Minibinder substitutions against Bacteroidales LptC

The binder covers a surface of LptC formed mostly by β-strands, with an exposed strand edge beside a face of aliphatic and aromatic side chains. LptC is a periplasmic protein of the lipopolysaccharide export machinery.

Target sequence: MTTLGLVVLSVAFPSCGEKKVETVKVPADPDSVPTMMSRDVMTLISDSGMTRYRVTSSLWLVYDEAESPYWKFPNGLFLEKFDDRFDVEATVECDSATYFKSLKLWRLDGDVFIRNVKNERILTEQMFWDQSRHEVRSDSFVRIERSDRIIEGYGFRSDERLANYVILKPSGIFPVPARRDSLNAGSNENQN

Starting design, a 64-residue minibinder: GREITIEIVSTDYPDSPKAQERLEKGKKHAEELADAIFDDMEADGDDDFNIKVIYSVLPALAIA

The two are predicted to dock like this:
Amino acid sequence: MTTLGLVVLSVAFPSCGEKKVETVKVPADPDSVPTMMSRDVMTLISDSGMTRYRVTSSLWLVYDEAESPYWKFPNGLFLEKFDDRFDVEATVECDSATYFKSLKLWRLDGDVFIRNVKNERILTEQMFWDQSRHEVRSDSFVRIERSDRIIEGYGFRSDERLANYVILKPSGIFPVPARRDSLNAGSNENQN
Amino acid sequence: GREITIEIVSTDYPDSPKAQERLEKGKKHAEELADAIFDDMEADGDDDFNIKVIYSVLPALAIA
Repeated sequence: MTTLGLVVLSVAFPSCGEKKVETVKVPADPDSVPTMMSRDVMTLISDSGMTRYRVTSSLWLVYDEAESPYWKFPNGLFLEKFDDRFDVEATVECDSATYFKSLKLWRLDGDVFIRNVKNERILTEQMFWDQSRHEVRSDSFVRIERSDRIIEGYGFRSDERLANYVILKPSGIFPVPARRDSLNAGSNENQN
Repeated sequence: GREITIEIVSTDYPDSPKAQERLEKGKKHAEELADAIFDDMEADGDDDFNIKVIYSVLPALAIA
């Protein structure tokens, strides 16, 4: 009977250390544990035997049991678009990407660099491709380098081909110096 | 008409049982990835497409 229930007193709480791993803990957070991981993924998309796109990433994580299922590409993506001669005509790259499956929404994060088919360079820190709205957008600072000028500002909206775009709050437009003249200087140099 | 082929290749360097499990799950996810990428191309077309999705996992040694 003399329970040392009192003894109990202390015991209860110092116990911080048993640990060799509360490893029996089931991963309880499906939002942070992927259900699949794939390395060195390459996707080729061809139309009637002609390769049109190549998308590569070194790591693809799938979170299908998350409350809102998503994919993560922690090392980024590199997308190449090819013309009919199999030359690269456009590229997209970023430091990481996330695909929100139910929203059909891609988010590119970190050093987002796009070269579009007009050879314009679009640089920003975060960009969204909203497939359900067929639009590409950013709310971050964006720099667009064209052959004749550089346009900077905040807020970017574009079609999915990145060919028709606007900057919502332009903060600078700078001419690019004309390229040094060609060697056409002497039209009179017809000899050979 | 047109035949759209989406080929997804990844490399994996694991034991066989896990590689087979990954292959089966990967086929499902490859079709989802293909849909996520190809959706933009479908928005152009009014032609019927035949879409073929190929998913492969290669051992890391096979890349050389």

The binder's first strand pairs with the target's edge from Arg39 to Ser48, and its first helix lies across target Trp60, Trp71 and Trp106. Every structure here, and every gain, loss or tie, is a computed estimate rather than a measurement. Each candidate is the running best with one or more binder residues substituted.

1. Isoleucine 8 to asparagine. Ile8, in the first strand, packs against target Thr43. The variant's predicted affinity, set against the running best, comes out behind. No reliable binding arrangement emerges, perhaps because a polar amide suits this packing site poorly.

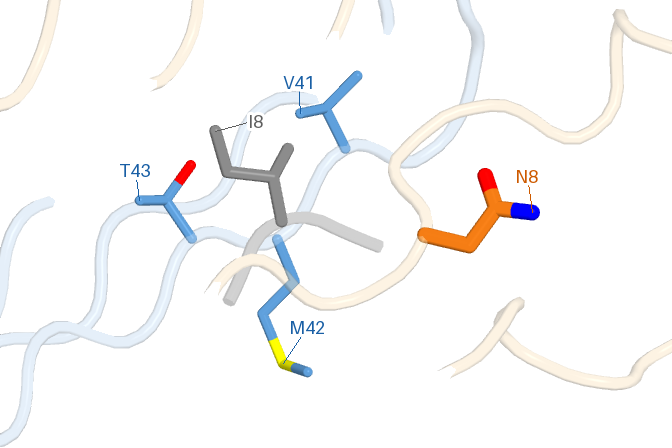
Isoleucine 8 to asparagine, overlaid on the earlier pose near target Val41, Met42 and Thr43, with the old side chain gray, the new one orange and target residues blue. The close-ups each come from a single predicted structure, whose polar contacts are dashed; some don't hold up in repeat predictions, and the text doesn't count them.

2. Glutamate 32 to arginine. Glu32, in the first helix, rests on target Trp71 and forms a salt bridge with Lys101, though it also lies near the like-charged Asp64. The substitution is a predicted loss for binding. The pose becomes uncertain; reversing the charge probably turns attraction to Lys101 into repulsion.

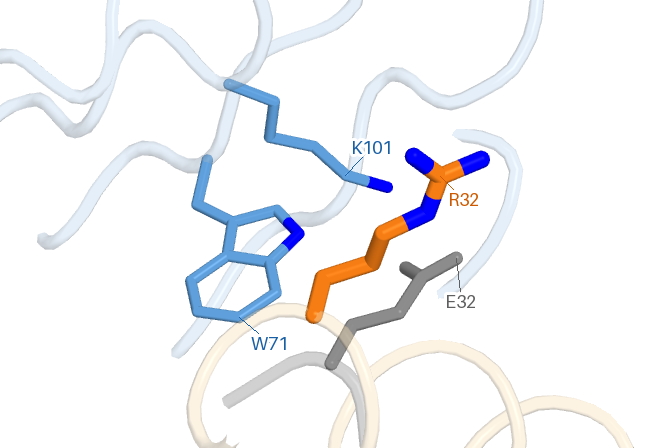
Glutamate 32 to arginine, with target Trp71 and Lys101.

3. Glutamate 3 to glycine. Glu3 makes a backbone hydrogen bond with target Ser48. Against the running best, modelled binding is a tie, and the starting design stays. Glycine keeps the bond, which needs no side chain.

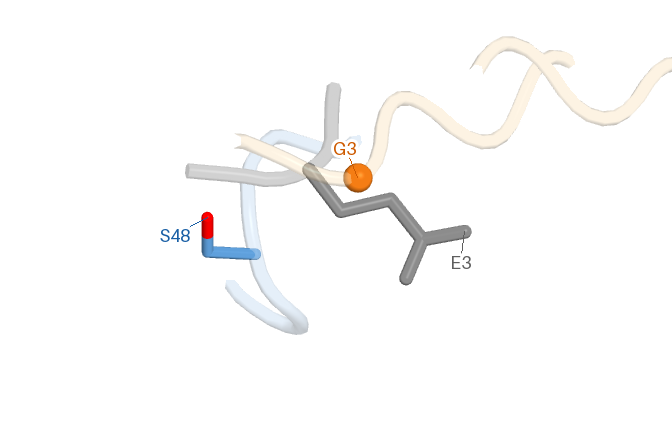
Glutamate 3 to glycine, with target Ser48.

4. Arginine 2 to leucine. Arg2, at the start of the strand, forms a salt bridge with target Asp47. The substitution is computed to be unfavorable for binding. The variant cannot be placed confidently, plausibly because leucine has no charge to offer Asp47.

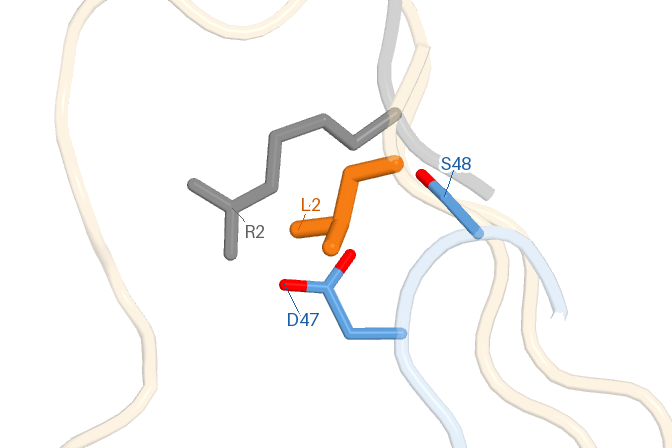
Arginine 2 to leucine, with target Asp47 and Ser48.

5. Lysine 25 to leucine and aspartate 35 to lysine. In the first helix, Lys25 grazes target Thr35 and Met36, while Asp35 has no lasting contact. The variant's predicted affinity comes out ahead, and it becomes the running best. Leu25 packs against Met36, and Lys35 brushes target Gln131. The hydrophobic pairing with methionine may help, but the two substitutions cannot be credited separately.

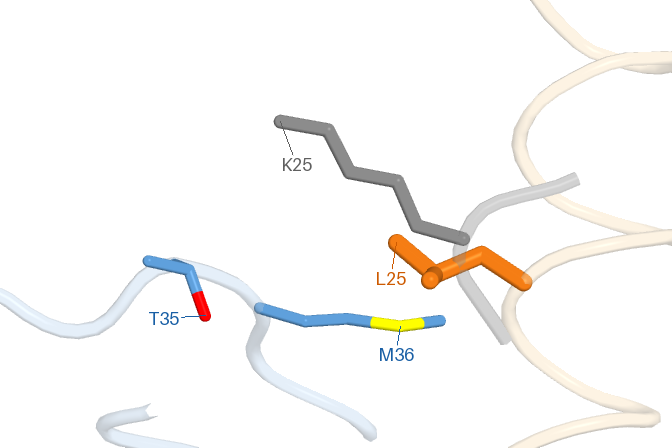
Lysine 25 to leucine, with target Thr35 and Met36.

6. Serine 10 to valine. Ser10, in the strand, lies against target Val41. The substitution is a predicted gain for binding and is carried forward. Val10 contacts both Val41 and target Ser38, although binder Thr11 loses its hydrogen bond to target Asp40. Valine favors strands and probably gives Val41 a better nonpolar partner.

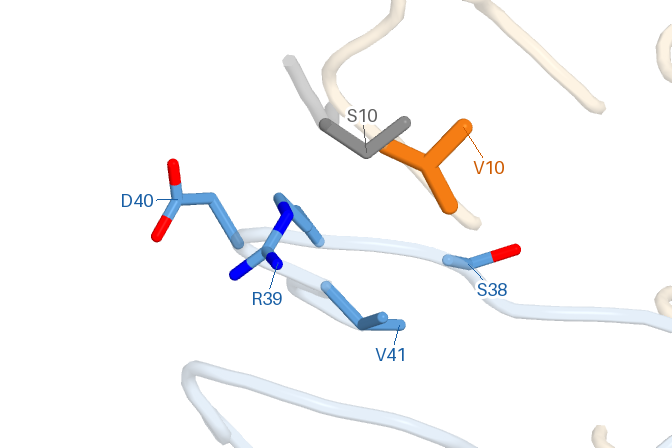
Serine 10 to valine, with target Ser38, Arg39, Asp40 and Val41.

7. Isoleucine 37 to valine. Ile37, at the end of the first helix, packs against target Thr43, Ile45 and Val55. In modelled binding the advantage goes to the variant, now the running best. Val37 keeps only Val55, while binder Thr11 regains its bond to target Asp40 and binder His29 bonds to target Asp64. The smaller side chain may let the binder settle more comfortably.

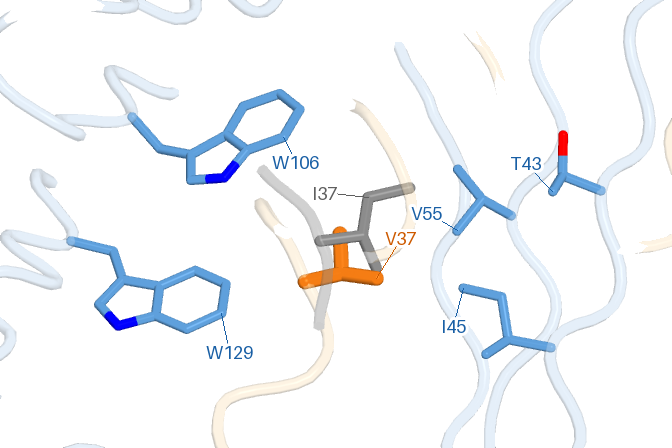
Isoleucine 37 to valine, with target Thr43, Ile45, Val55, Trp106 and Trp129.

8. Glutamate 3 to threonine and leucine 23 to isoleucine. Glu3 pairs with the backbone of target Ser48; Leu23, in the first helix, has no regular target contact. The pair is predicted to be neutral for binding and is not kept. Thr3 preserves the backbone bond, as glycine does, and Ile23 likewise has no target partner.

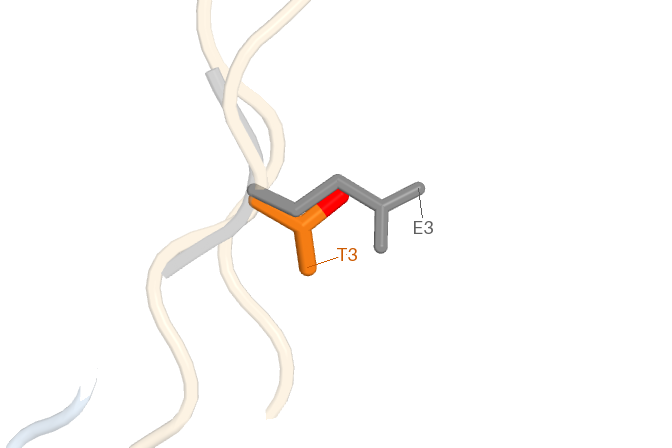
Glutamate 3 to threonine, with no target residue near enough to draw.

9. Phenylalanine 49 to leucine. Phe49, in the second strand, makes no consistent contact with the target. The variant's computed affinity comes out even, leaving the running best unchanged. Leu49 also stays off the interface, and binder Glu42 loses its salt bridge to target Lys104 at no evident cost.

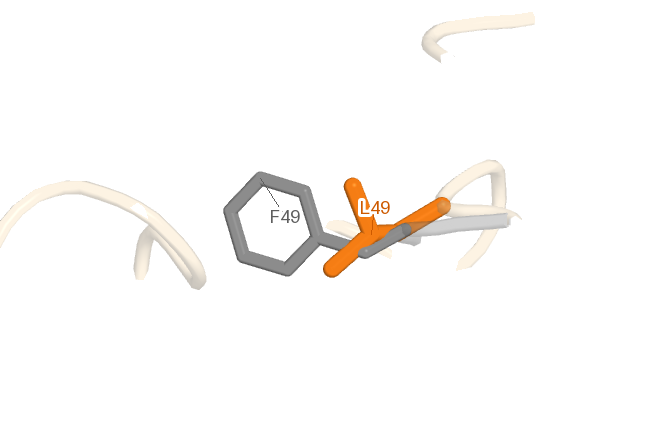
Phenylalanine 49 to leucine, with no target residue in drawing range.

10. Serine 16 to aspartate and aspartate 39 to proline. Ser16 is a loop residue without a steady partner; Asp39, in the second helix, sits near the like-charged target Glu160. Together they are binding-neutral in the prediction and are not kept. Asp16 gains no partner, while Pro39 sheds the charge and packs against target Trp129 and Gln131. Losses nearby, including binder Phe38's contact with target Asp47, may offset this.

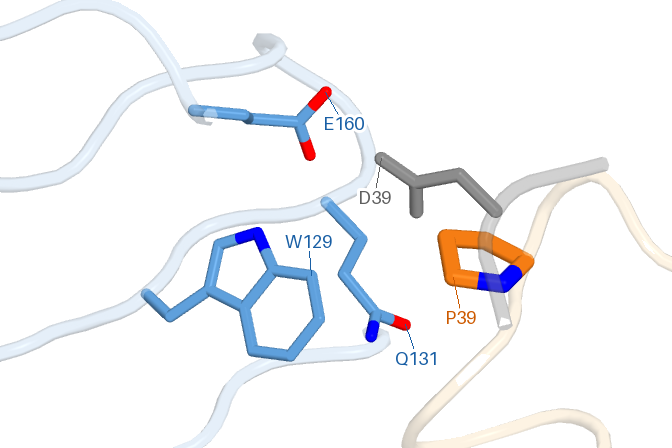
Aspartate 39 to proline, with target Trp129, Gln131 and Glu160.

11. Isoleucine 6 to arginine and alanine 36 to lysine. Ile6, in the strand, skims target Thr43 and Leu44. Ala36, in the first helix, nestles against target Trp71, Tyr99 and Trp106, its backbone bonding to Trp106 and Gln131. The running best has a large advantage in predicted binding. No dependable pose is found. Lysine may not fit the aromatic pocket, though Arg6 could also be responsible.

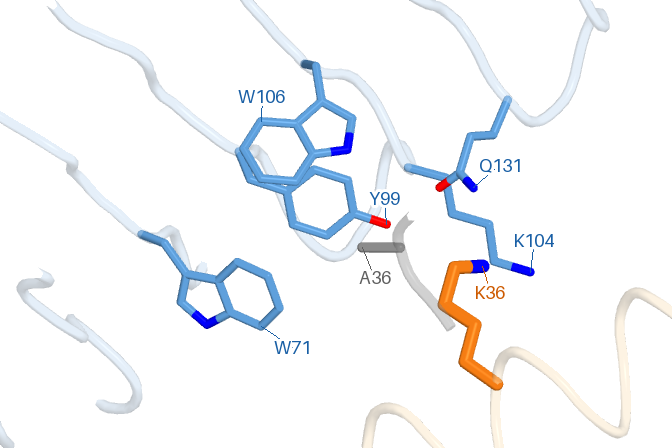
Alanine 36 to lysine, overlaid on the earlier pose with target Trp71, Tyr99, Lys104, Trp106 and Gln131.

12. Threonine 11 to isoleucine and leucine 25 to isoleucine. Thr11 pairs with the backbone of target Arg39 and hydrogen-bonds to Asp40; Leu25 rests on target Met36. The pair is computed to be strongly unfavorable for binding. The binder's placement is unresolved. Ile11 lacks a hydroxyl for Asp40, and β-branched Ile25 suits a helix less well than leucine, so either may contribute.

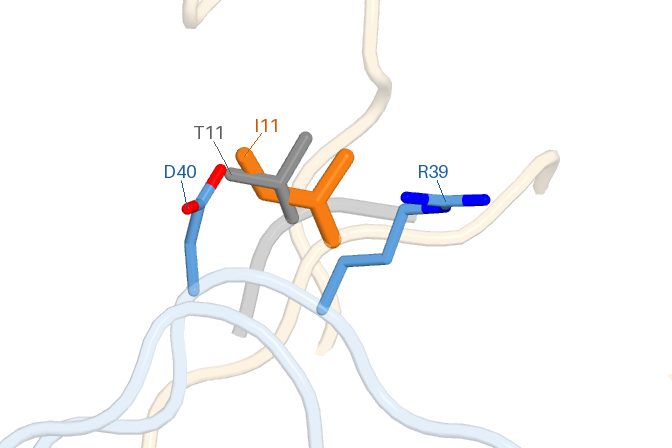
Threonine 11 to isoleucine, with target Arg39 and Asp40.

13. Glutamate 7 to lysine and alanine 36 to leucine. Glu7 pairs with the backbone of target Leu44, and Ala36 occupies the target's aromatic pocket. The variant's predicted affinity comes out far behind. Lys7 keeps the backbone bond, but Leu36 retains only Tyr99, losing Trp71, Trp106 and the backbone bonds. Crowding at position 36 would fit the lysine variant too, though neither is tested alone.

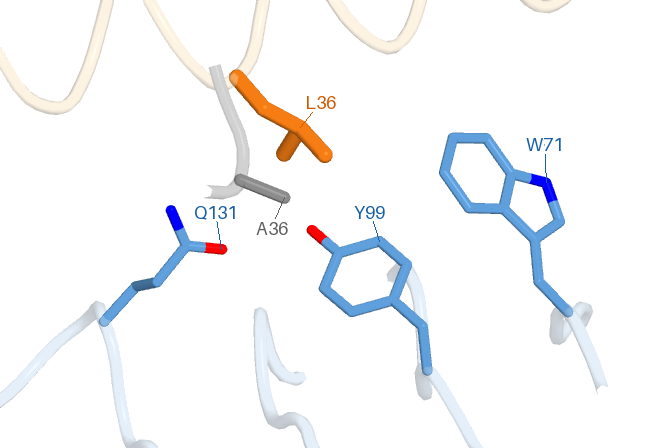
Glutamate 7's companion substitution, alanine 36 to leucine, with target Trp71, Tyr99 and Gln131 and the old binder overlaid on the new pose.

14. Alanine 30 to histidine and phenylalanine 38 to tryptophan. Ala30, in the first helix, just reaches target Trp60; Phe38, in the following loop, lies against target Asp47, Arg52 and Tyr53. The pair is a large modelled loss for binding. His30 packs against Trp60, Trp38 keeps only Asp47, and binder Thr11 loses its bond to target Asp40. One or both rings may be too bulky.

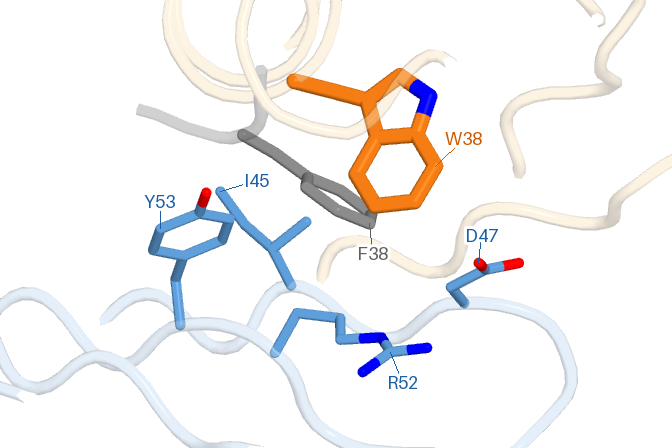
Phenylalanine 38 to tryptophan, with target Ile45, Asp47, Arg52 and Tyr53.

15. Glycine 26 to leucine. Gly26, in the first helix, lightly touches target Met36. Predicted binding favors the running best by a wide margin. Leu26 packs against Met36 and Trp60, but binder Thr11 loses its bonds to target Arg39 and Asp40. The added bulk probably pries that end of the strand away.

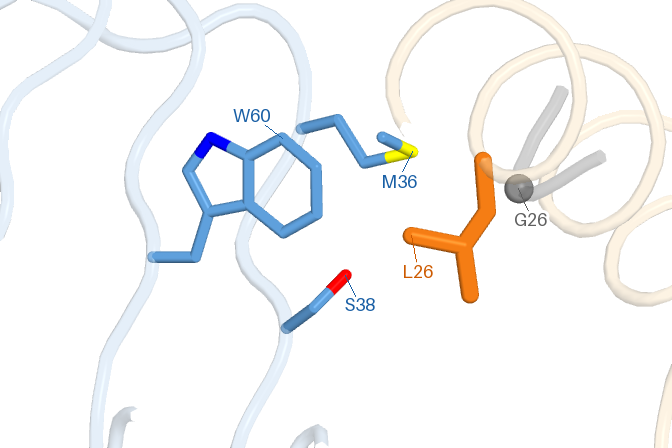
Glycine 26 to leucine, with target Met36, Ser38 and Trp60.

16. Arginine 22 to aspartate. Arg22, in the first helix, makes only glancing contact with target Met36. The substitution is predicted to be very unfavorable for binding. Asp22 has no stable partner, and binder Leu25 and Thr11 lose their contacts with target Met36 and Asp40, respectively. The helix may shift, but Arg22's own contacts do not explain so large an effect.

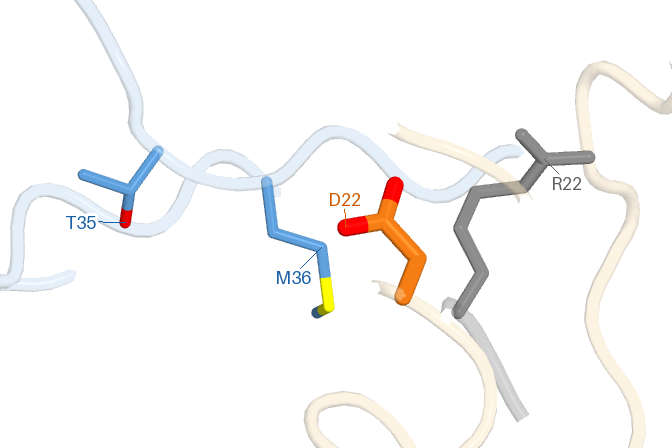
Arginine 22 to aspartate, with target Thr35 and Met36.

17. Isoleucine 4 to leucine and threonine 5 to valine. In the strand, Ile4 packs against target Asp47, and Thr5 pairs with the backbone of Ser46. The variant's computed affinity comes out behind. Both contacts persist and Leu4 also reaches target Ile45, while binder Leu33 loses target Val55. These mixed changes give no clear explanation.

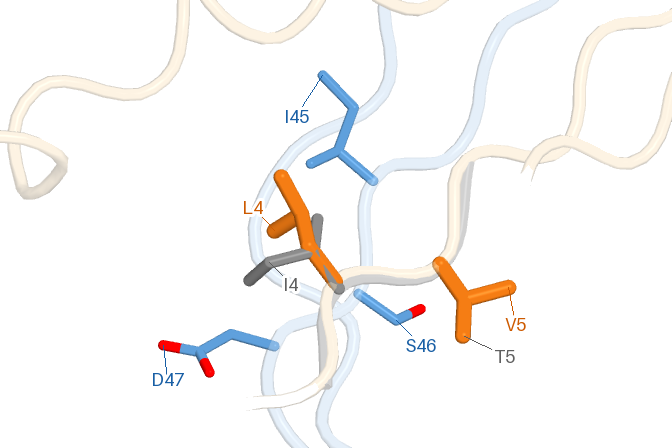
Isoleucine 4 to leucine and threonine 5 to valine, with target Ile45, Ser46 and Asp47.

The best design overall is candidate 7, which carries serine 10 to valine, lysine 25 to leucine, aspartate 35 to lysine and isoleucine 37 to valine. It is predicted to bind far better than the start, with a confidently modelled interface.

Final design: GREITIEIVVTDYPDSPKAQERLELGKKHAEELAKAVFDDMEADGDDDFNIKVIYSVLPALAIA

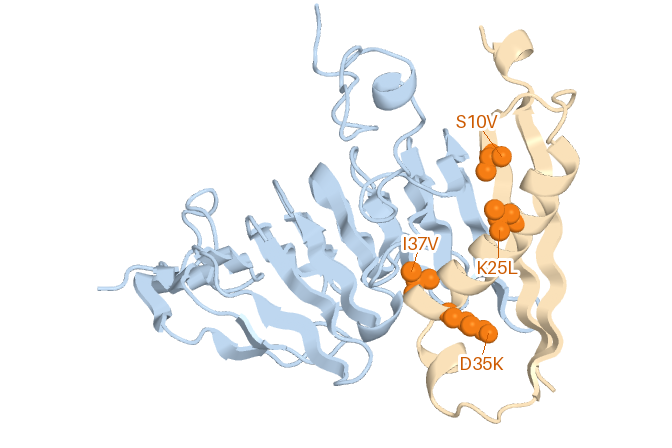
The final complex, with the target pale blue, the binder pale orange and side chains that differ from the start as orange spheres.

Along the target's edge, the predictions favor an unbroken paired strand, with arginine at binder position 2 for target Asp47, nonpolar β-branched residues at 8 and 10 beside target Val41, and probably threonine at 11 for target Asp40. Position 3 works through its backbone and tolerates varied side chains.

On the aromatic face, they favor a close-lying helix. Binder His29 and Leu33, never varied, cover target Trp60 and its neighbors, and Glu32 pairs with target Lys101. Glycine suits binder position 26, and valine suits 37 against target Val55. Evidence from paired substitutions, which is less certain, supports leucine at 25 for target Met36, alanine at 30 and 36, and phenylalanine at 38 against target Arg52 and Tyr53. The predictions argue against bulk where the helix lies close to the target, a polar amide at 8, loss of the charge at 2, and charge reversal at 22 or 32.